Engineer: The target is an SMI1/KNR4 family protein from Ottowia, possibly a single domain of it: MTSPTLQSLIERLNQAPFILPNEQVIWAPRRATPEAIAQVENALGQPIAGALREFLLLRGGGGLKSLPLSGIDPLHPLARNRGSILGDTLHWRAHGMPGRYIAIQRDAADQAPLCLDAQGGSEPPVIRWASGQAQPVASGFIDFYAASLEPVFRQAGI

The starting design is this 73-residue minibinder: SKEKKKKIKRIENFMKRYREWKKSGGPEDEDVIGSSPEFIKLNFIEKLLYLLSKEDDPDIILLIIKYIIEILQ

Here is the predicted structure of the unmutated complex.
């Protein structure tokens, strides 16, 4: 069984709002560019690699309203507001998060961000930073995203 | 047909969500980088355009077009 592509997950996710009246999908208005990603990498001192990089190039940020992913706006790559990778990561660094982690979801309750471990190789693992500890979530972004979307796909029959 | 009625109901449910969003003042989504009320409206249109690109039933095509026009007003 082959792993899903990120594009196939996005295409399936876009169907969910038509089938499930309680589900919304909201994408960022612009894709990131390689140049915008590089500016954020330089500001963080960490690479943005793996399938998350592909997600930024394909959609830029957002997604399922209950799981919005932090993004990069190529018109304002170094914006520090909520929802930007730079802003979300710097917020958690100011609260003790080690610099190796890149926030990809700030967490609605502002308690336990979802992050990539940027020092974990070319396909960075996904962890949750909670209670001063990195808790493993998935070996890579695609596995994390597919698993997170699976309940929605099952409920929609897609 | 039964499949056609199901598709129509799904499009109607999607439009109900748009109308609820607009009735609530068309709020932005604070968790989505670069979003604005205008881009959230475009998110609704993008999904209808995707559905339109796959549809060949003329009644459903006309319905989707009608709803795209509603959003653009």
């Amino acid at each position: 069984m082959t792993s899903p592509t990120l594009q196939s997950l996005i295409e399936r996710l876009n169907q969910a709002p038509f089938i499930l009246p309680n589900e919304q999908v909201i994408w960022a208005p612009r894709r990131a560019t390689p140049e915008a990603i590089a500016q954020v990498e330089n500001a963080l001192g960490q690479p943005i690699a793996g399938a998350l990089r592909e997600f930024l190039l394909l959609r830029g940020g957002g997604g399922l309203k209950s799981l919005p992913l932090s993004g990069i706006d190529p018109l304002h790559p170094l914006a520090r507001n909520r929802g930007s990778i730079l802003g979300d990561t710097l917020h958690w660094r100011a609260h003790g998060m080690p610099g190796r982690y890149i926030a990809i979801q700030r967490d609605a309750a502002d308690q336990a961000p979802l992050c990539l471990d940027a020092q974990g190789g070319s396909e960075p693992p996904v962890i949750r930073w909670a209670s001063g500890q990195a808790q493993p979530v998935a070996s890579g972004f695609i596995d994390f995203y597919a698993a997170s979307l699976e309940p929605v796909f099952r409920q929609a029959g897609i | 047909s039964k499949e056609k009625k199901k598709k129509i109901k799904r499009i109607e449910n999607f439009m109900k969500r748009y109308r609820e969003w607009k009735k609530s003042g068309g709020p932005e989504d604070e968790d989505v980088i670069g979003s604005s009320p205008e881009f959230i409206k475009l998110n609704f249109i993008e999904k209808l355009l995707y559905l339109l690109s796959k549809e060949d039933d003329p009644d459903i095509i006309l319905l989707i077009i009608k709803y795209i026009i509603e959003i653009l007003q």

How does it sit on the target?

Analyst: Every structure and binding effect described here is predicted by computation, not measured. The binder uses two helices and the loop between them. Its Arg10 and Phe14 in helix 1, and Lys47, Leu48 and Leu51 in helix 2, gather around the target's Phe18. In the loop, binder Val32 and Ile33 lie against the target's loops, while Asp29 and Asp31 form salt bridges with target Lys65 and Arg82. In helix 2, binder Asn43 hydrogen-bonds to the backbone of target Trp27, and Glu46 pairs with target Arg59.

Engineer: What does the binder mutation F44Y, in helix 2, do?

Analyst: It is predicted to be neutral. Phe44 has no steady contact with the target, and the tyrosine's hydroxyl adds a hydrogen bond to target Gln24. However, binder Arg17 stops packing against that same glutamine, so the gain and loss may cancel. The starting design remains the parent sequence, the best so far and the one each candidate is compared with.

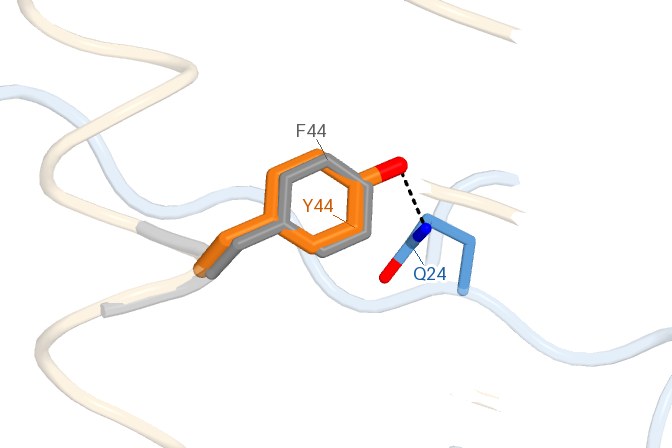
F44Y beside target Gln24, with the old side chain in gray, the new one in orange and the target residue in blue. Only one of the repeated predictions is pictured each time, with dashes for its possible hydrogen bonds; the text counts only contacts that most of the models share.

Engineer: And D29G, in the loop?

Analyst: That mutation is predicted to be deleterious. Asp29 rests against target Ile26 and forms the salt bridge with Lys65, and glycine keeps neither contact. Binder Asp31 gains packing against target Arg82, apparently too little to compensate. Glycine may also loosen the loop. Asp29 stays.

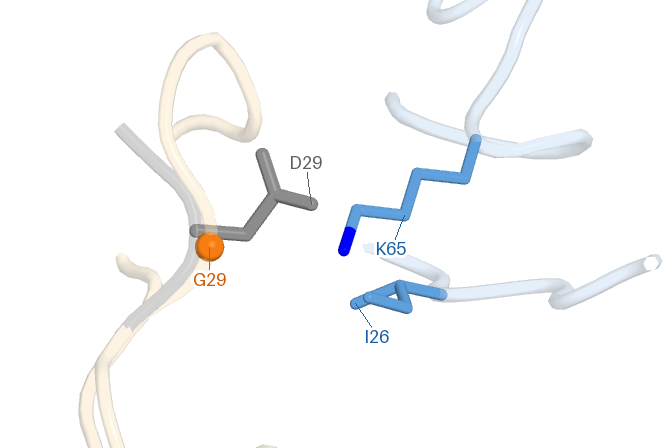
D29G with target Ile26 and Lys65.

Engineer: What about its neighbor, with E30H?

Analyst: The prediction is neutral. Glutamate and histidine alike only graze target Arg82, so the negative charge here probably contributes little. The parent sequence is unchanged.

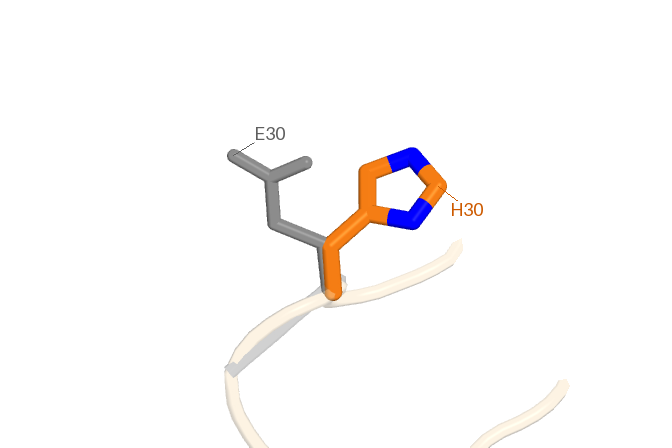
E30H, with no target residue near enough to be drawn.

Engineer: How does Y50I, in helix 2, fare?

Analyst: It is predicted to be beneficial. Tyr50 makes no lasting contact with the target, whereas isoleucine brushes target Asn14. A compact aliphatic side chain may fit beside that target helix better, though so light a touch hardly explains the gain. This candidate becomes the parent sequence.

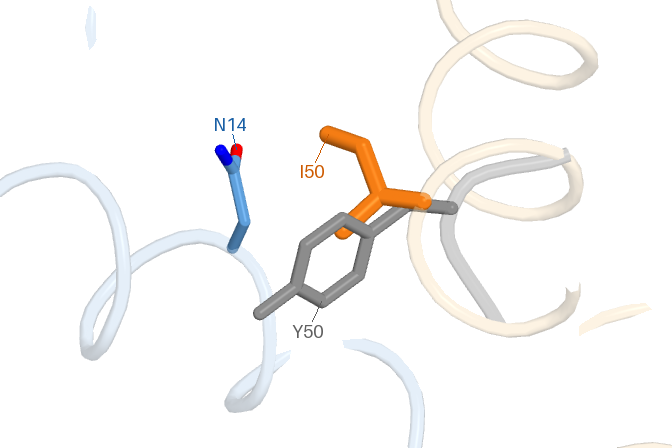
Y50I with target Asn14.

Engineer: What happens with F39D, in the same helix?

Analyst: A beneficial effect is predicted. Both phenylalanine and aspartate pack against target Pro29, so the contacts do not account for it. A negative charge might suit the nearby target Arg30, but no salt bridge appears, and that remains a guess. Asp39 is carried forward alongside Ile50.

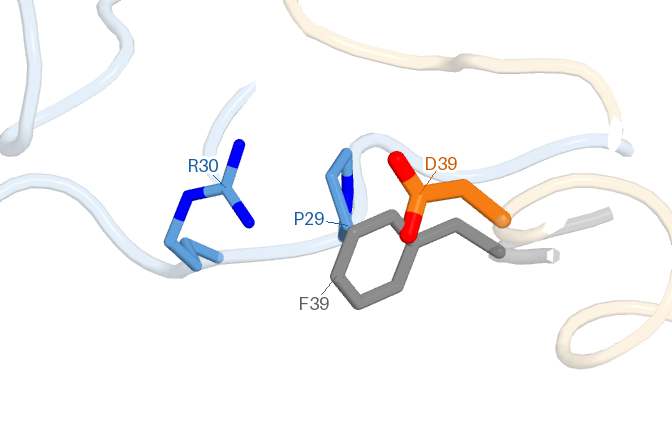
F39D with target Pro29 and Arg30.

Engineer: And K47L, also in helix 2?

Analyst: This mutation is predicted to be beneficial. Lys47 lies against target Pro17, Phe18 and Val25 and hydrogen-bonds to the Val25 backbone. Leucine keeps Phe18, gives up the others and packs against target Asn14. Meanwhile, binder Asn43 takes over the bond to Val25. The likely advantage is that a nonpolar side chain replaces a charged one beside the aromatic ring, while the target's backbone still has a partner. Leu47 joins the parent sequence.

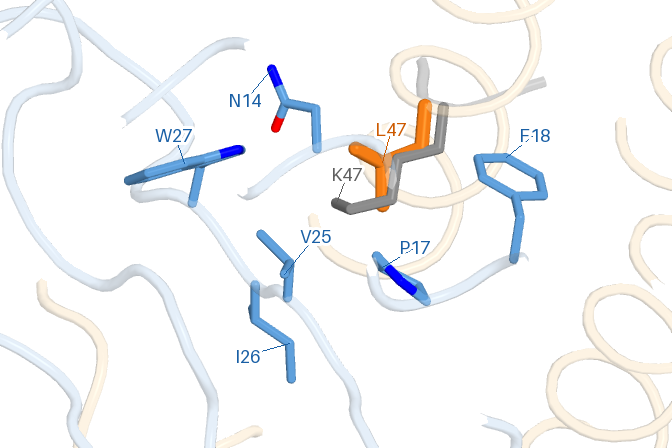
K47L with target Asn14, Pro17, Phe18, Val25, Ile26 and Trp27.

Engineer: What does F14M do in helix 1?

Analyst: It comes out neutral in the prediction. Methionine covers target Pro17 and Phe18 just as phenylalanine does, and binder Arg17 picks up contact with Pro17. A flexible hydrophobic chain seems able to stand in for the ring. The parent sequence keeps Phe14.

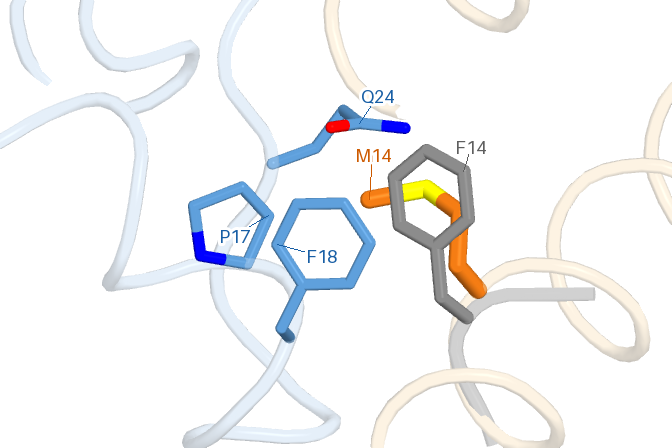
F14M with target Pro17, Phe18 and Gln24.

Engineer: What about L47E?

Analyst: It is predicted to be strongly deleterious. Glutamate still touches target Phe18 but loses leucine's packing against Asn14. Binder Asn43 also loses its contact with target Ile26 and its hydrogen bond to the Trp27 backbone. A carboxylate is probably costly to shield from water in this nonpolar spot. Lysine may cope better because its long hydrocarbon stem can pack while its tip bonds to a backbone carbonyl. Leu47 stays.

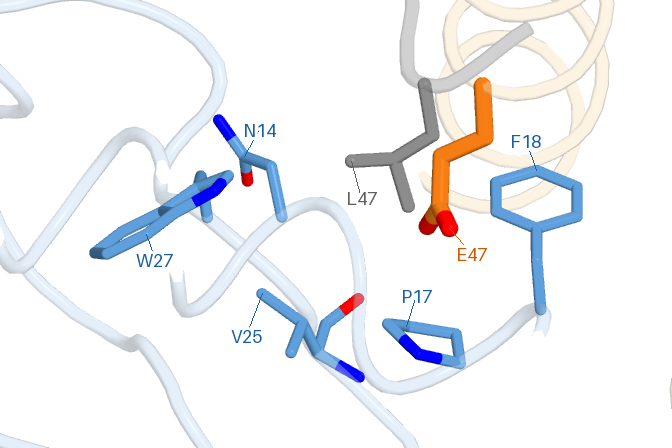
L47E with target Asn14, Pro17, Phe18, Val25 and Trp27.

Engineer: And F14Q?

Analyst: The predicted effect is deleterious, by a wide margin. Glutamine retains contact with target Phe18 but loses Pro17. It is close to methionine in size, which suggests that the trouble is its polar amide, which gains no hydrogen bond to the target here. The candidate is dropped.

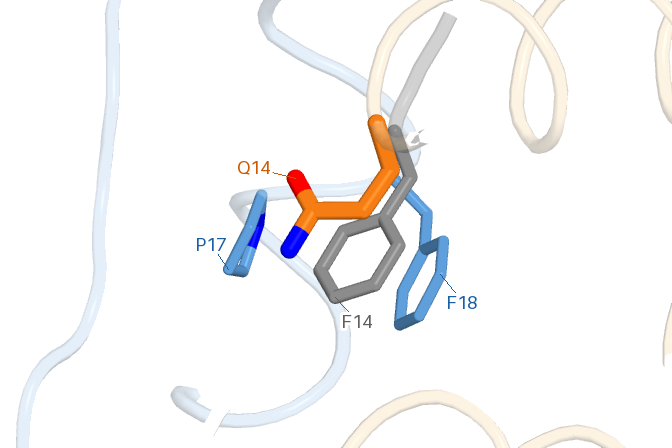
F14Q with target Pro17 and Phe18.

Engineer: How does F14L compare with the parent sequence?

Analyst: It is predicted to be neutral. Leucine preserves the packing against target Pro17 and Phe18, and binder Asn13 gains a hydrogen bond to the Phe18 backbone. Taken together, the variants suggest that position 14 needs a sizeable hydrophobic side chain, aromatic or otherwise. Phe14 is retained.

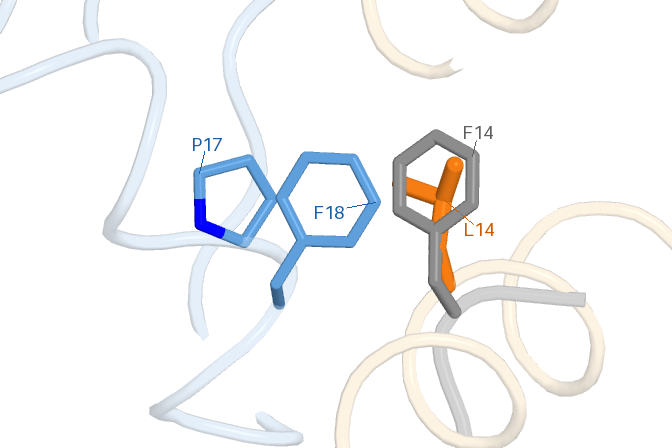
F14L with target Pro17 and Phe18.

Engineer: Back in the loop, what does D31N do?

Analyst: Predicted binding is essentially unchanged. Asparagine packs against target Pro68 as aspartate does, and a hydrogen bond to target Arg82 replaces the salt bridge. A polar partner for that arginine seems sufficient, even without a charge. The parent sequence keeps Asp31.

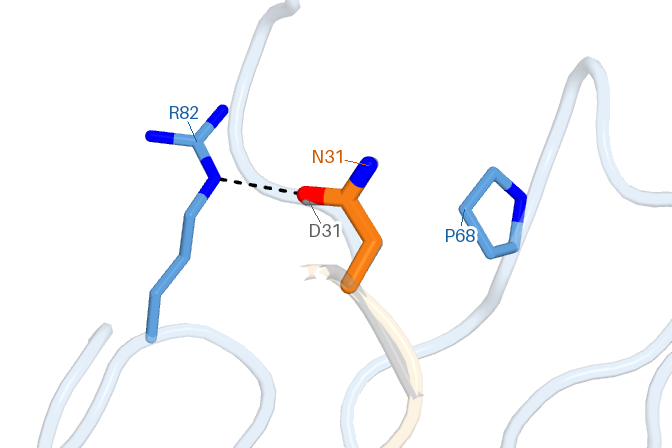
D31N with target Pro68 and Arg82.

Engineer: And K54L, toward the end of helix 2?

Analyst: That candidate is predicted to be neutral. Lys54 only skims target Glu11 and Gln15, and leucine has no steady contact at all. The position lies at the rim of the interface, where there appears to be little to lose and nothing for leucine to cover. Lys54 remains.

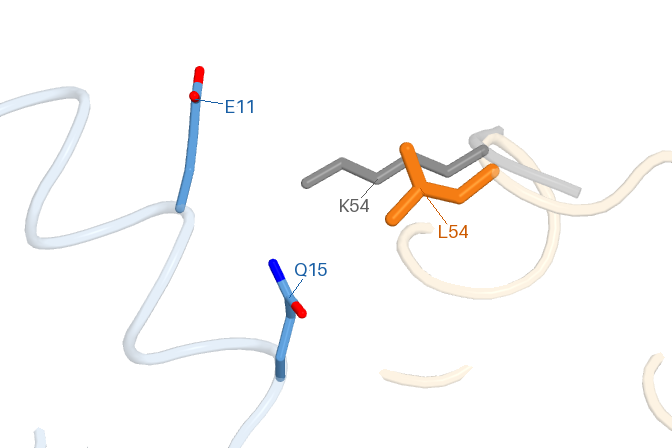
K54L with target Glu11 and Gln15.

Engineer: What is the effect of D31E?

Analyst: Neutral, according to the prediction. The longer glutamate keeps both the contact with target Pro68 and the salt bridge to Arg82, and it also packs against that arginine. Arginine's flexibility may let it accommodate either length of acid. The mutation is not adopted.

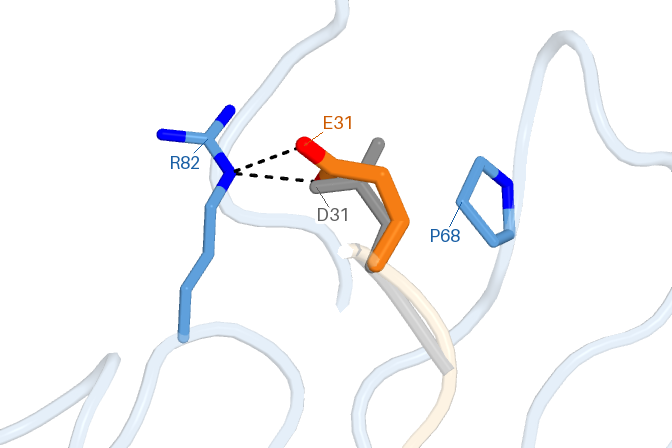
D31E with target Pro68 and Arg82.

Engineer: What about R17L, in helix 1?

Analyst: It is predicted to make no appreciable difference. In the parent sequence, Arg17 hydrogen-bonds to the backbone of target Pro21 and lies against Gln24. Leucine gives up both and packs against target Pro17. Either the new nonpolar contact offsets the loss, or the arginine's contacts are worth little. Arg17 stays.

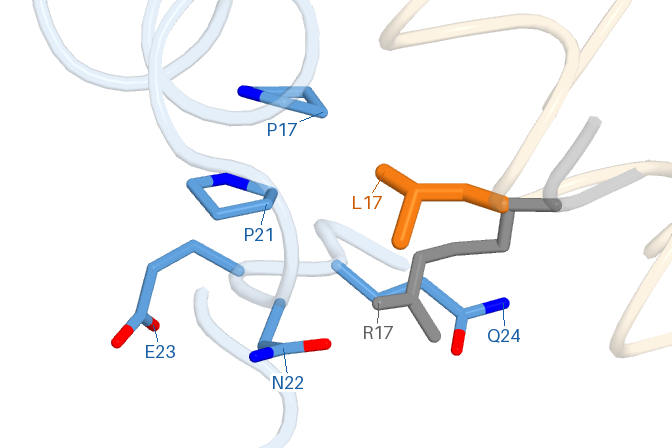
R17L with target Pro17, Pro21, Asn22, Glu23 and Gln24.

Engineer: How does F44Y fare in the current parent sequence?

Analyst: Once more it is predicted to be neutral. Here Phe44 just brushes target Gln24, and tyrosine makes no steady contact. The hydrogen bond it forms in the starting design is absent, so that bond seems to depend on its surroundings. Phe44 is kept.

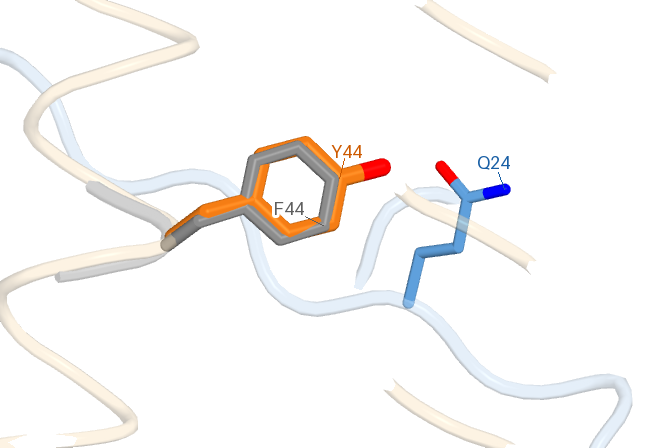
F44Y with target Gln24.

Engineer: And R10S, in helix 1?

Analyst: The mutation is predicted to be neutral. Arg10 packs against target Phe18 and Ile19. The much shorter serine loses Ile19, but still touches Phe18 and hydrogen-bonds to its backbone, which may be an even trade. The parent sequence does not change.

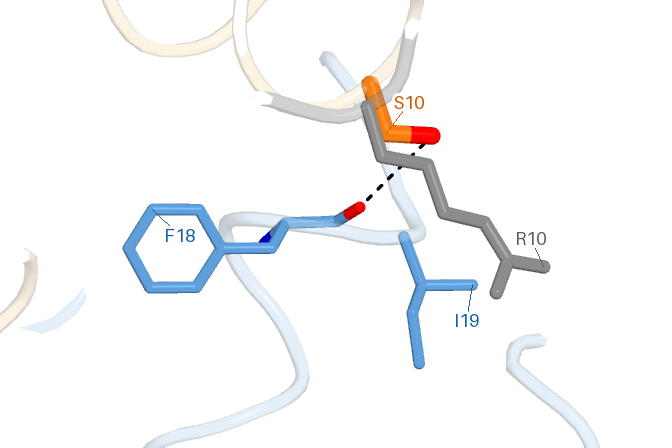
R10S with target Phe18 and Ile19.

Engineer: What does R17H do?

Analyst: A neutral outcome is predicted. Histidine keeps the contact with target Gln24 and packs against Pro21 in place of arginine's hydrogen bond to its backbone. Together with the leucine variant, this suggests that neither that bond nor a full positive charge is essential here. Arg17 is retained.

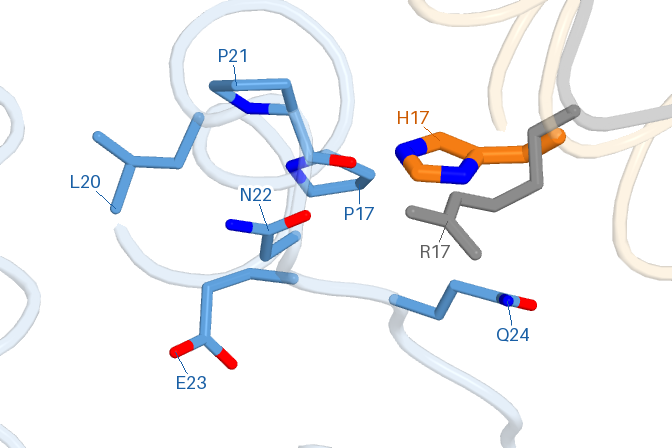
R17H with target Pro17, Leu20, Pro21, Asn22, Glu23 and Gln24.

Engineer: Which design is best overall?

Analyst: The one carrying Y50I, F39D and K47L. It is predicted to bind far better than the starting design, and its interface is modelled with confidence. Its sequence is: SKEKKKKIKRIENFMKRYREWKKSGGPEDEDVIGSSPEDIKLNFIELLLILLSKEDDPDIILLIIKYIIEILQ

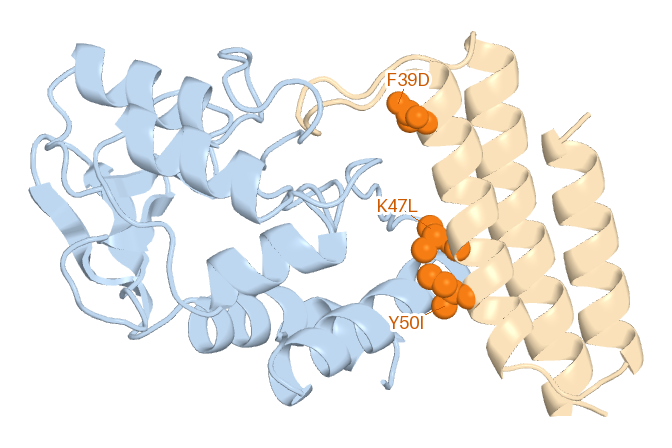
The whole final complex, with the target in pale blue, the binder in pale orange and the side chains that differ from the start as orange spheres.

Engineer: So what does this target want from a binder?

Analyst: The predictions favor a hydrophobic cluster around target Phe18 and its neighbors Pro17 and Asn14. Binder position 14 can be phenylalanine, methionine or leucine. Leucine is the best of the residues tried at 47, and isoleucine, which packs against Asn14 in the final design, is preferred to tyrosine at 50. Binder Leu48 and Leu51 complete the cluster, though neither is varied here.

Along the target's loops, the predictions favor keeping binder Asp29 against Ile26 and Lys65, and choosing aspartate over phenylalanine at 39, beside Pro29. Position 31, facing target Arg82, accepts aspartate, glutamate or asparagine. The final model also has binder Asn43 bonding to the backbone of target Val25 and Trp27, Glu46 paired with Arg59, the Gly34 backbone bonded to Arg30, and Val32 and Ile33 packed against the loops, though no mutation tests their worth.

Binder positions 10, 17, 30, 44 and 54 tolerate the substitutions tried but gain nothing from them, even where a new hydrogen bond appears. The predictions argue against glycine at 29, and most strongly against glutamine at 14 or glutamate at 47, which bring a polar or acidic group into the cluster around target Phe18.